# Reading a nanobody interface on S-adenosylmethionine decarboxylase

The target is S-adenosylmethionine decarboxylase from Cyanophyceae, an enzyme of polyamine synthesis. The sequence used may be just one domain of it.

Target: MNIYQCNLSKVRSRDRIVTFLNRLCSEILDMKMYGEPLLERFGQNRPINTGYTIVQLVETSSIVAHFSELNNSVYLEIFSCKPYDPNIVSDFCCNYFEAETVEQYFLERK

Starting nanobody: QVQLVESGGGLVQAGDSLRLSCAASGRTSSNPLLGWFRQALGKEREFVAVIRWKAGITYYTDSVKGRFTISRDNAKNTVYLQMNSLKPEDTAVYYCARGDPDILFGFFNPENVDYWGQGTQVTVSS

Modelled complex:
Amino acid sequence: MNIYQCNLSKVRSRDRIVTFLNRLCSEILDMKMYGEPLLERFGQNRPINTGYTIVQLVETSSIVAHFSELNNSVYLEIFSCKPYDPNIVSDFCCNYFEAETVEQYFLERK
Amino acid sequence: QVQLVESGGGLVQAGDSLRLSCAASGRTSSNPLLGWFRQALGKEREFVAVIRWKAGITYYTDSVKGRFTISRDNAKNTVYLQMNSLKPEDTAVYYCARGDPDILFGFFNPENVDYWGQGTQVTVSS
Repeated sequence: MNIYQCNLSKVRSRDRIVTFLNRLCSEILDMKMYGEPLLERFGQNRPINTGYTIVQLVETSSIVAHFSELNNSVYLEIFSCKPYDPNIVSDFCCNYFEAETVEQYFLERK
Repeated sequence: QVQLVESGGGLVQAGDSLRLSCAASGRTSSNPLLGWFRQALGKEREFVAVIRWKAGITYYTDSVKGRFTISRDNAKNTVYLQMNSLKPEDTAVYYCARGDPDILFGFFNPENVDYWGQGTQVTVSS
């Protein structure tokens, strides 16, 4: 999913990104995190790409996101073998980042 | 301060369609939850459907997925519930409900509803 017009103070904050991930996994997806997230800030030499990238393993799944500081945007992918409702996830993400719009892409693999 | 007025209920046959309307008036938050609960005789009020006002994201209880559609009209400040392929099990009083912007879909329940409508009866005969 792509999340636009986010609160910039959350998008550029390591601590608030970690809080987002913890709430997403425990409160929304009910998925147990495996190990520490890979979390790094990249793209300082290309402002369009500046921001944090996160990769988190969860049991049977993965969460990957890029946080664009220039665009106040979050680009989030959840690859999960466990069922989840993309509308519940989208509502949480928009609420957490105080976003105005979301583009949702959901693909069910059979 | 906020008023919710339902309309469109009635008596129909199994397999028929109905459209419920809920007009919101008064001072409102910018991005509430608006939705529908129902209460069958002798049962507790149960969640049916909800829409996030700004983003238009929707969520449904399993028993109505594919049959019911919630929608909104920004200009009229109105929420609709299109109910298709109605079953006798859908017989209930349908209540329009509003939730505070901070309430999420997974937590939209009767305890978290700010304002209720008066309810409209839907009766589906076999």

The site is largely a helical stretch of the target from Asn87 to Asn95, bordered by Asp85, the helical residues Glu27 and Ile28, and a strand carrying Glu100 to Val102. The 126-residue nanobody meets it with CDR2 and CDR3. Numbering is sequential along each chain and follows no antibody scheme.

All structures and binding effects described here are predicted; none was measured. Every change is made in the binder, and each variant is compared with the template, the best design so far, which at first is the starting nanobody.

## 1. L104W

Q: What does L104W do in CDR3?

A: It scores below the template. The binder's Leu104 lies against the target's Phe92 and Asn95, but with tryptophan no reliable complex is predicted. The broad ring may be hard to fit there.

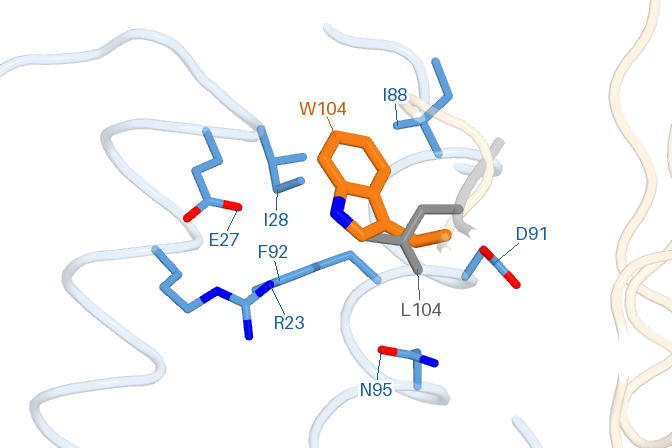
L104W near the target's Ile28, Phe92 and Asn95, with the old side chain gray, the new one orange and target residues blue. Only one of the repeated predictions is pictured each time, with dashes for its possible hydrogen bonds; the text follows the consensus of the predictions, so the two can differ.

## 2. I57L + L104F

Q: How does I57L + L104F compare?

A: It scores level with the template. In CDR2, Leu57 keeps isoleucine's contacts with the target's Ser90 and Val102 and trades Asn87 for Cys94. Phe104 retains the target's Phe92 and Asn95 and adds Ile28.

Elsewhere, the binder's Asn31 and Tyr59 gain hydrogen bonds to the target's Asn95 and Asp85, while its Lys54 loses a salt bridge and Thr58 a backbone hydrogen bond. Gains and losses seem to cancel, and the template stays.

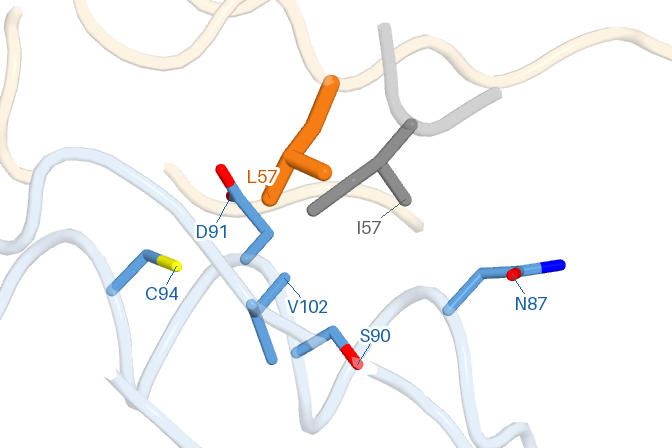
I57L beside the target's Ser90, Cys94 and Val102.

## 3. L104F

Q: And L104F by itself?

A: This variant scores far below the template. Leucine's fit against the target's Phe92 and Asn95 gives way to an uncertain placement of the binder. Since the same ring is tolerated alongside I57L, it probably depends on how CDR2 sits.

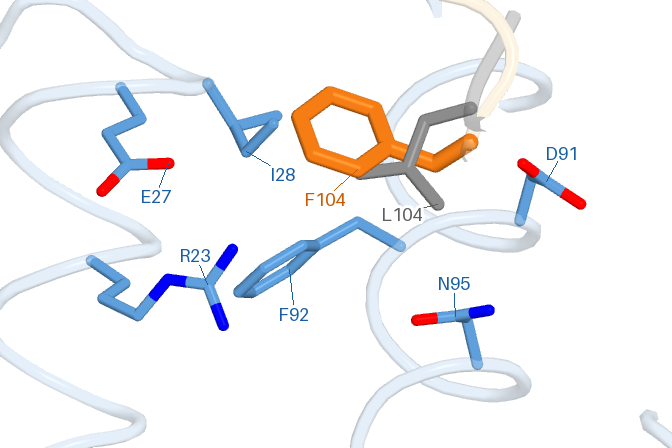
L104F beside the target's Ile28, Phe92 and Asn95.

## 4. I57T + T58S

Q: What follows from I57T + T58S in CDR2?

A: The pair scores far below the template, with no dependable binding arrangement. The binder's Ile57 covers the target's Asn87, Ser90 and Val102, and its Thr58 makes a backbone hydrogen bond to Asn87. Serine could keep that bond, so lost hydrophobic bulk at 57 is a plausible cause, though neither change is isolated.

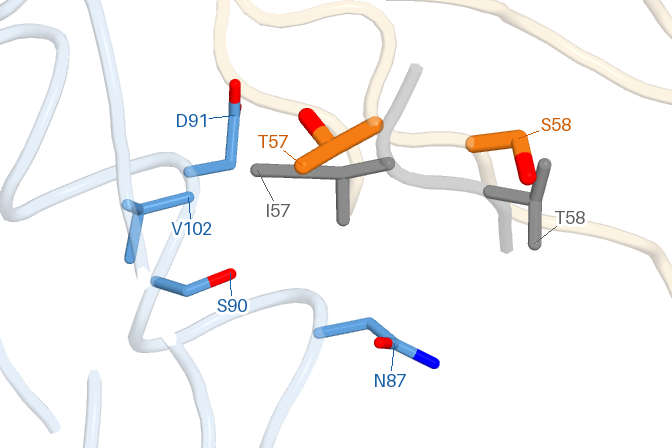
I57T + T58S near the target's Asn87, Ser90 and Val102.

## 5. K54Y

Q: How does K54Y fare?

A: It scores below the template. The binder's Lys54 forms a salt bridge with the target's Glu100, which neutral tyrosine cannot replace. The complex becomes uncertain, suggesting that the charge helps position CDR2.

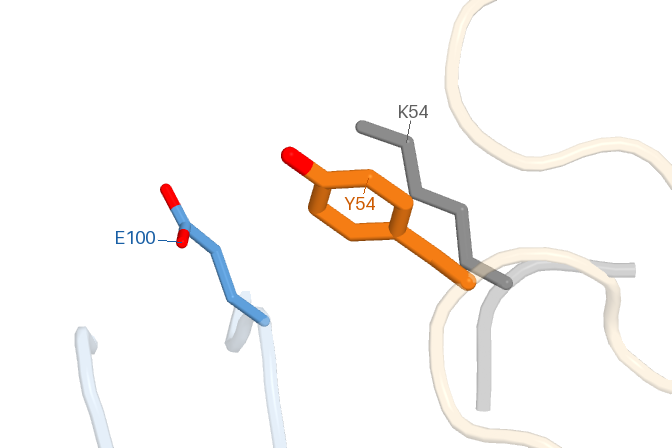
K54Y beside the target's Glu100.

## 6. I57P

Q: What happens with I57P?

A: Proline scores far below isoleucine and yields no credible complex. It offers less reach toward the target's Asn87, Ser90 and Val102, and it also constrains the binder's backbone. Either could be responsible.

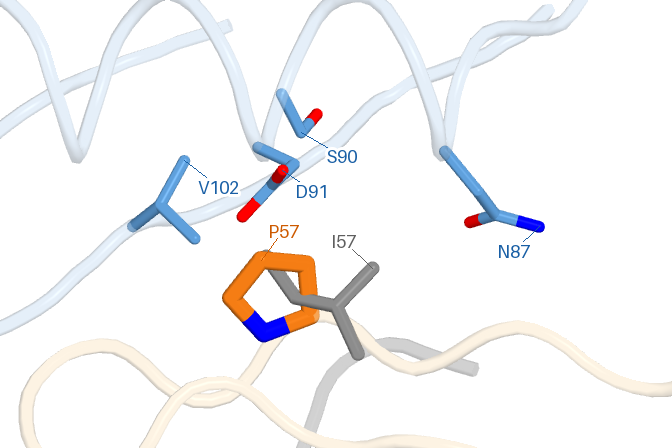
I57P near the target's Asn87, Ser90 and Val102.

## 7. R52N + F105Y

Q: Where does R52N + F105Y land?

A: It scores far below the template, and the binder's position is unresolved. Both original residues engage the target's Asp91: Arg52 by a salt bridge, Phe105 by packing and a backbone hydrogen bond. Asparagine removes the charge, while tyrosine adds a hydroxyl to a ring that also meets the target's Asn87 and Ile88. The two effects cannot be separated.

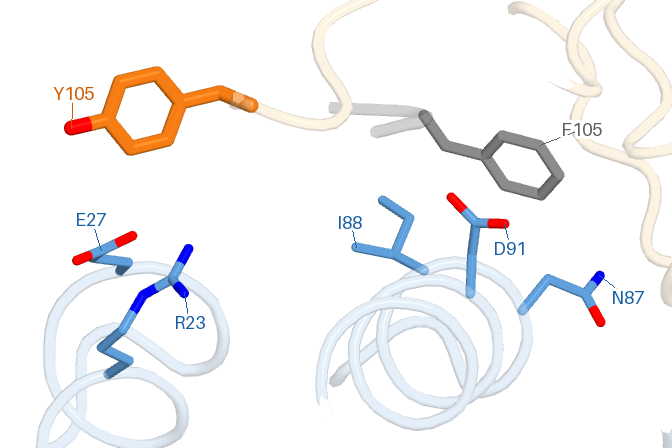
F105Y, with the variant laid onto the earlier design's pose, near the target's Asn87, Ile88 and Asp91.

## 8. G106L

Q: What is the effect of G106L in CDR3?

A: It scores above the template and takes its place. Neither glycine nor leucine touches the target consistently, and the binder's Phe105 loses its contact with the target's Asn87, so the contacts do not explain the gain. Replacing a flexible glycine may steady the loop.

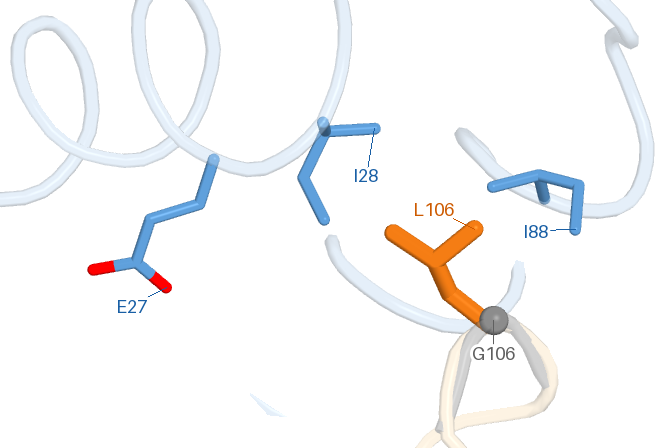
G106L near the target's Glu27, Ile28 and Ile88.

## 9. I57R

Q: With Leu106 in place, what does I57R do?

A: It scores far below the new template, and no convincing complex emerges. The binder's Ile57 now rests against the target's Asn87, Ser90, Asp91 and Val102. Although Asp91 is acidic, this pocket seems to suit a compact hydrophobic group better than a long, charged one.

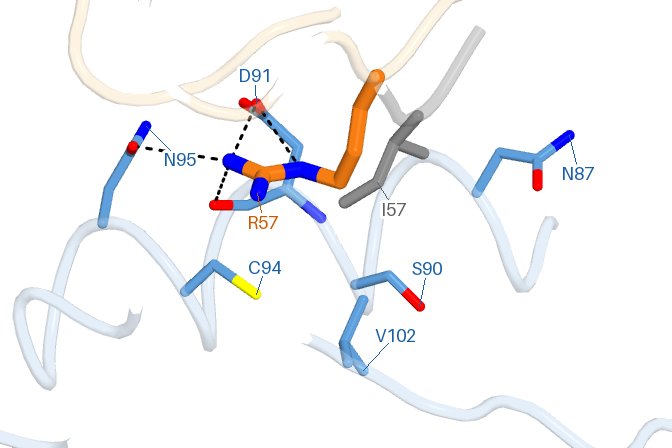
I57R near the target's Ser90, Asp91 and Val102.

## 10. Y59F + L106F

Q: How does Y59F + L106F turn out?

A: Together they score far below the template, leaving the docking in doubt. The binder's Tyr59, which lies against the target's Asp85 and Ile88, loses its hydroxyl. Its Leu106, which has no lasting contact, becomes a larger ring. This variant alone cannot tell us which matters.

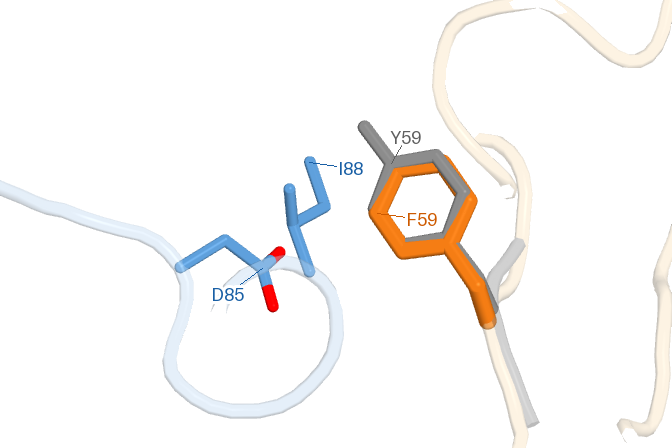
Y59F beside the target's Asp85 and Ile88.

## 11. R52G + I57V

Q: What comes of R52G + I57V?

A: The variant scores far below the template and has no trustworthy placement. Glycine removes the binder's salt bridge to the target's Asp91, and valine shortens the side chain facing the target's Ser90 and Val102. Both losses may contribute.

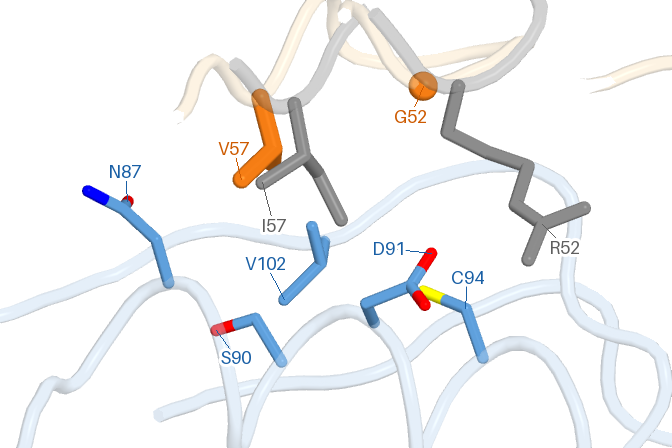
I57V + R52G, laid onto the earlier design's pose, near the target's Ser90, Asp91 and Val102.

## 12. D102G + L104M

Q: How does CDR3 respond to D102G + L104M?

A: The pair scores below the template. Binder position 102 only grazes the target's Asn95, before and after. Met104 keeps leucine's contact with the target's Asp91, adds a backbone hydrogen bond to it and reaches Ile88. These added contacts do not account for the drop; greater loop flexibility might.

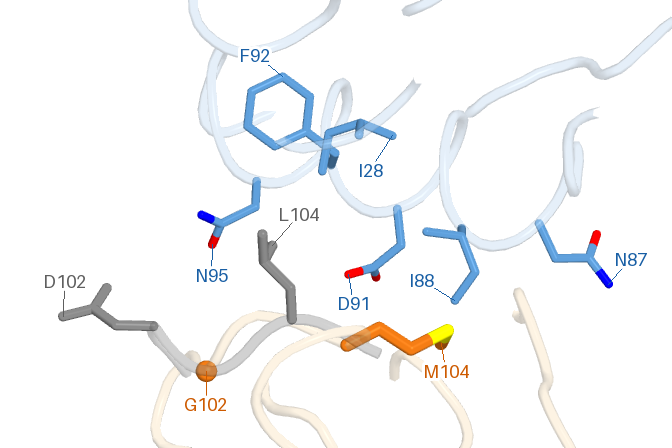
L104M + D102G near the target's Ile88, Asp91 and Asn95.

## 13. Y59L + F105A

Q: What about Y59L + F105A?

A: This scores below the template. Leu59 keeps the target's Ile88 but loses Asp85, and Ala105 hardly reaches Ile88, where phenylalanine made full contact. The binder's Leu104 gains a backbone hydrogen bond to the target's Asp91, apparently too little to offset the thinner packing.

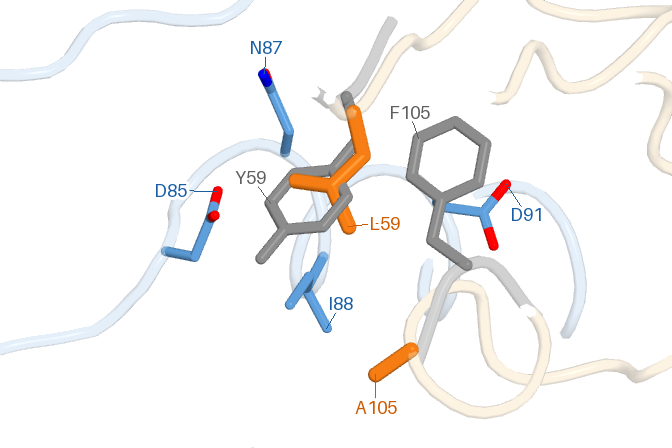
Y59L + F105A near the target's Asp85 and Ile88.

## 14. D102Y + F105E

Q: Where does D102Y + F105E leave the design?

A: It scores far below the template, without a well-defined complex. The binder's Asp102 only brushes the target's Asn95, whereas its Phe105 covers the target's Ile88. A carboxylate beside that hydrophobic residue and near the target's Asp91 is a likely liability, although the new tyrosine may share the blame.

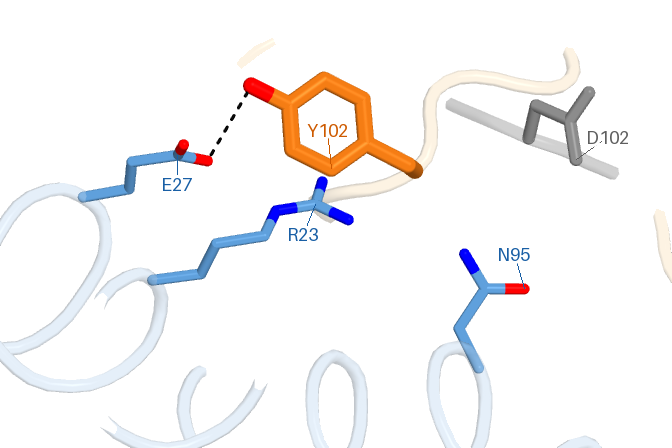
D102Y near the target's Arg23, Glu27 and Asn95.

## 15. A55L + F105I

Q: What does A55L + F105I bring?

A: The variant scores above the template and replaces it. In CDR2, Ala55 only skims the target's Cys94 and Glu100; leucine settles against both and against Thr101. Ile105 keeps the target's Ile88 and adds packing and a backbone hydrogen bond with Asp91. The binder's Leu106 also reaches the target's Ile28. Both loops appear to fit more closely, so neither change gets sole credit.

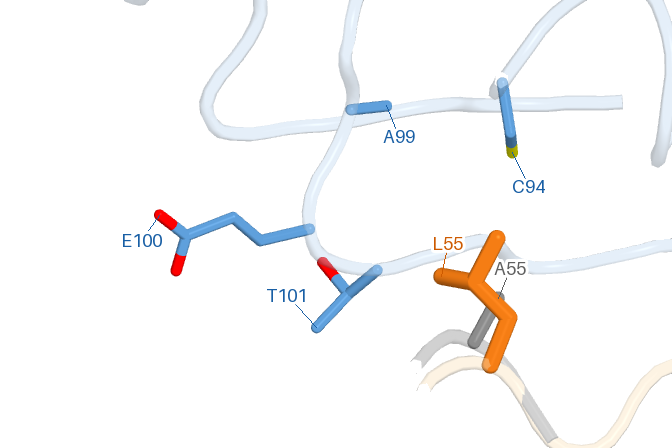
A55L beside the target's Cys94, Glu100 and Thr101.

## 16. Y59F

Q: On this template, what does Y59F do alone?

A: It scores about even and is not carried forward. Phenylalanine meets the target's Asp85 and Ile88 as tyrosine does, though the binder's Ile57 slips off the target's Val102. The hydroxyl looks dispensable. That points to L106F as the problem in variant 10, with the caveat that the template has changed.

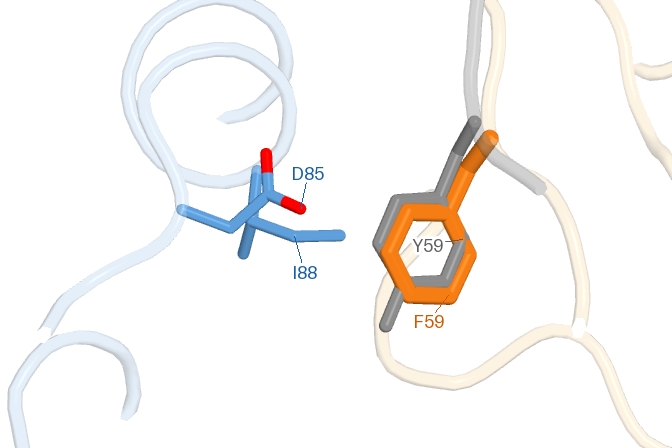
Y59F near the target's Asp85 and Ile88.

## 17. Y59T + D102E

Q: How does Y59T + D102E perform?

A: It scores far below the template. Threonine only grazes the target's Asp85, Asn87 and Ile88, while the binder's Glu102 gains a backbone hydrogen bond to the target's Asn95. The whole binder moves, and its Leu55, Ile57 and Leu104 lose the target's Thr101, Val102 and Phe92, respectively. The ring at 59 may act as a brace, though this pair does not prove it.

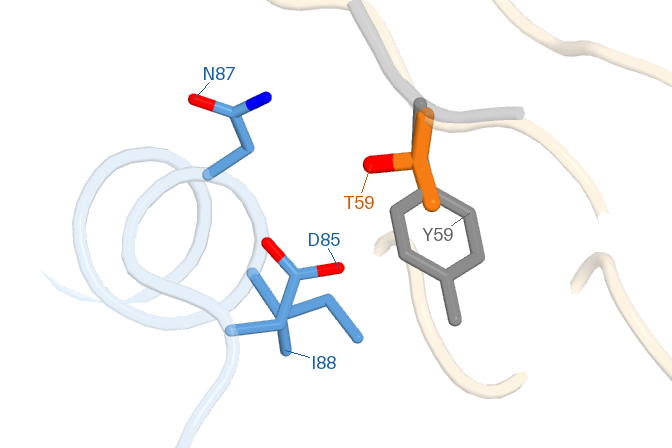
Y59T near the target's Asp85, Asn87 and Ile88.

## 18. P32D + T58R

Q: What results from P32D + T58R?

A: The pair scores above the template and becomes the new one. Position 32, in CDR1, makes no persistent target contact with either residue. Arg58 keeps threonine's backbone hydrogen bond to the target's Asn87. With the contacts unchanged, the gain is unexplained; loop shape or longer-range electrostatics could play a part.

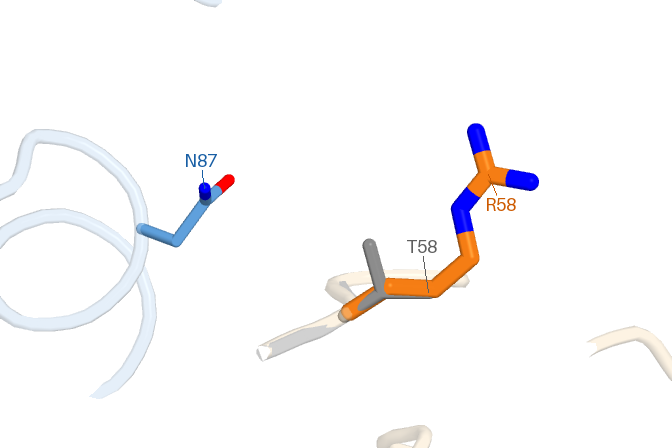
T58R beside the target's Asn87.

## 19. L55I + I105V

Q: What does L55I + I105V do?

A: It scores below the template. Ile55 keeps the target's Cys94 but loses Glu100 and Thr101. Val105 keeps the target's Ile88 but loses both packing and the backbone hydrogen bond with Asp91. Even among similar hydrophobic residues, branching and length seem to matter.

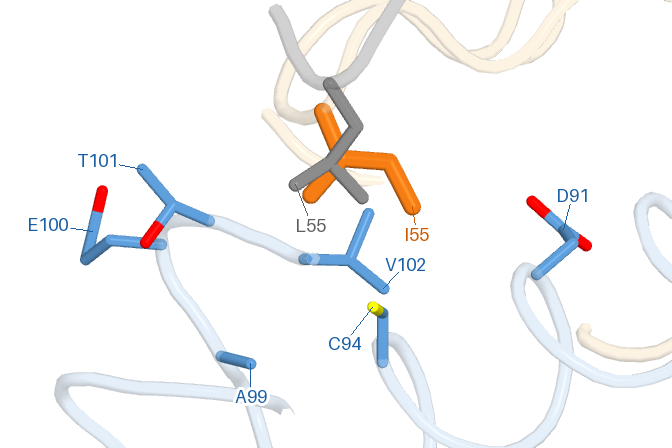
L55I near the target's Cys94, Glu100 and Thr101.

## What this target wants

The best design is variant 18, carrying P32D + A55L + T58R + F105I + G106L. It scores far above the starting nanobody, and its interface is predicted with confidence.

Final nanobody: QVQLVESGGGLVQAGDSLRLSCAASGRTSSNDLLGWFRQALGKEREFVAVIRWKLGIRYYTDSVKGRFTISRDNAKNTVYLQMNSLKPEDTAVYYCARGDPDILILFFNPENVDYWGQGTQVTVSS

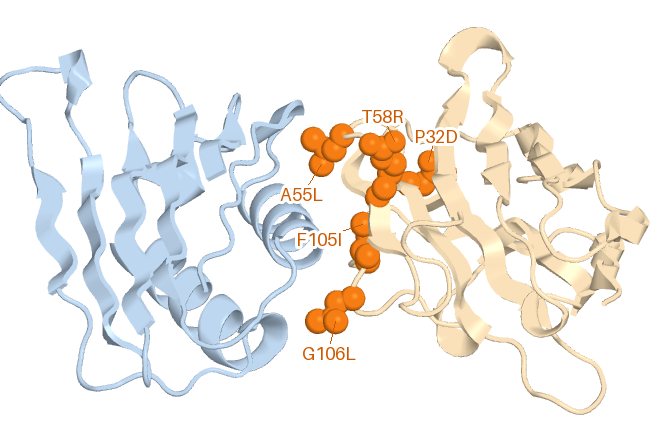
The whole final complex, with the target pale blue, the binder pale orange and side chains that differ from the start as orange spheres.

In CDR2, the predictions favor positive charges at Arg52 and Lys54, paired with the target's Asp91 and Glu100. They favor Leu55 against the target's Cys94, Glu100 and Thr101, and an aliphatic residue of isoleucine's size at 57, over Ser90 and Val102. Binder position 58 bonds to the target's Asn87 through the backbone, and 59 does best with an aromatic ring against the target's Asp85 and Ile88.

In CDR3, they favor medium-sized aliphatic side chains: Leu104 against the target's Phe92 and Asn95, Ile105 against Ile88 and Asp91, and Leu106 against Ile28 and Ile88.

They argue against removing either CDR2 charge, placing proline or a polar residue at 57, and putting a small or acidic residue at 105. Aromatic rings at 104 or 106 also look risky. Several of these lessons rest on paired changes, so they are less certain than those tested singly.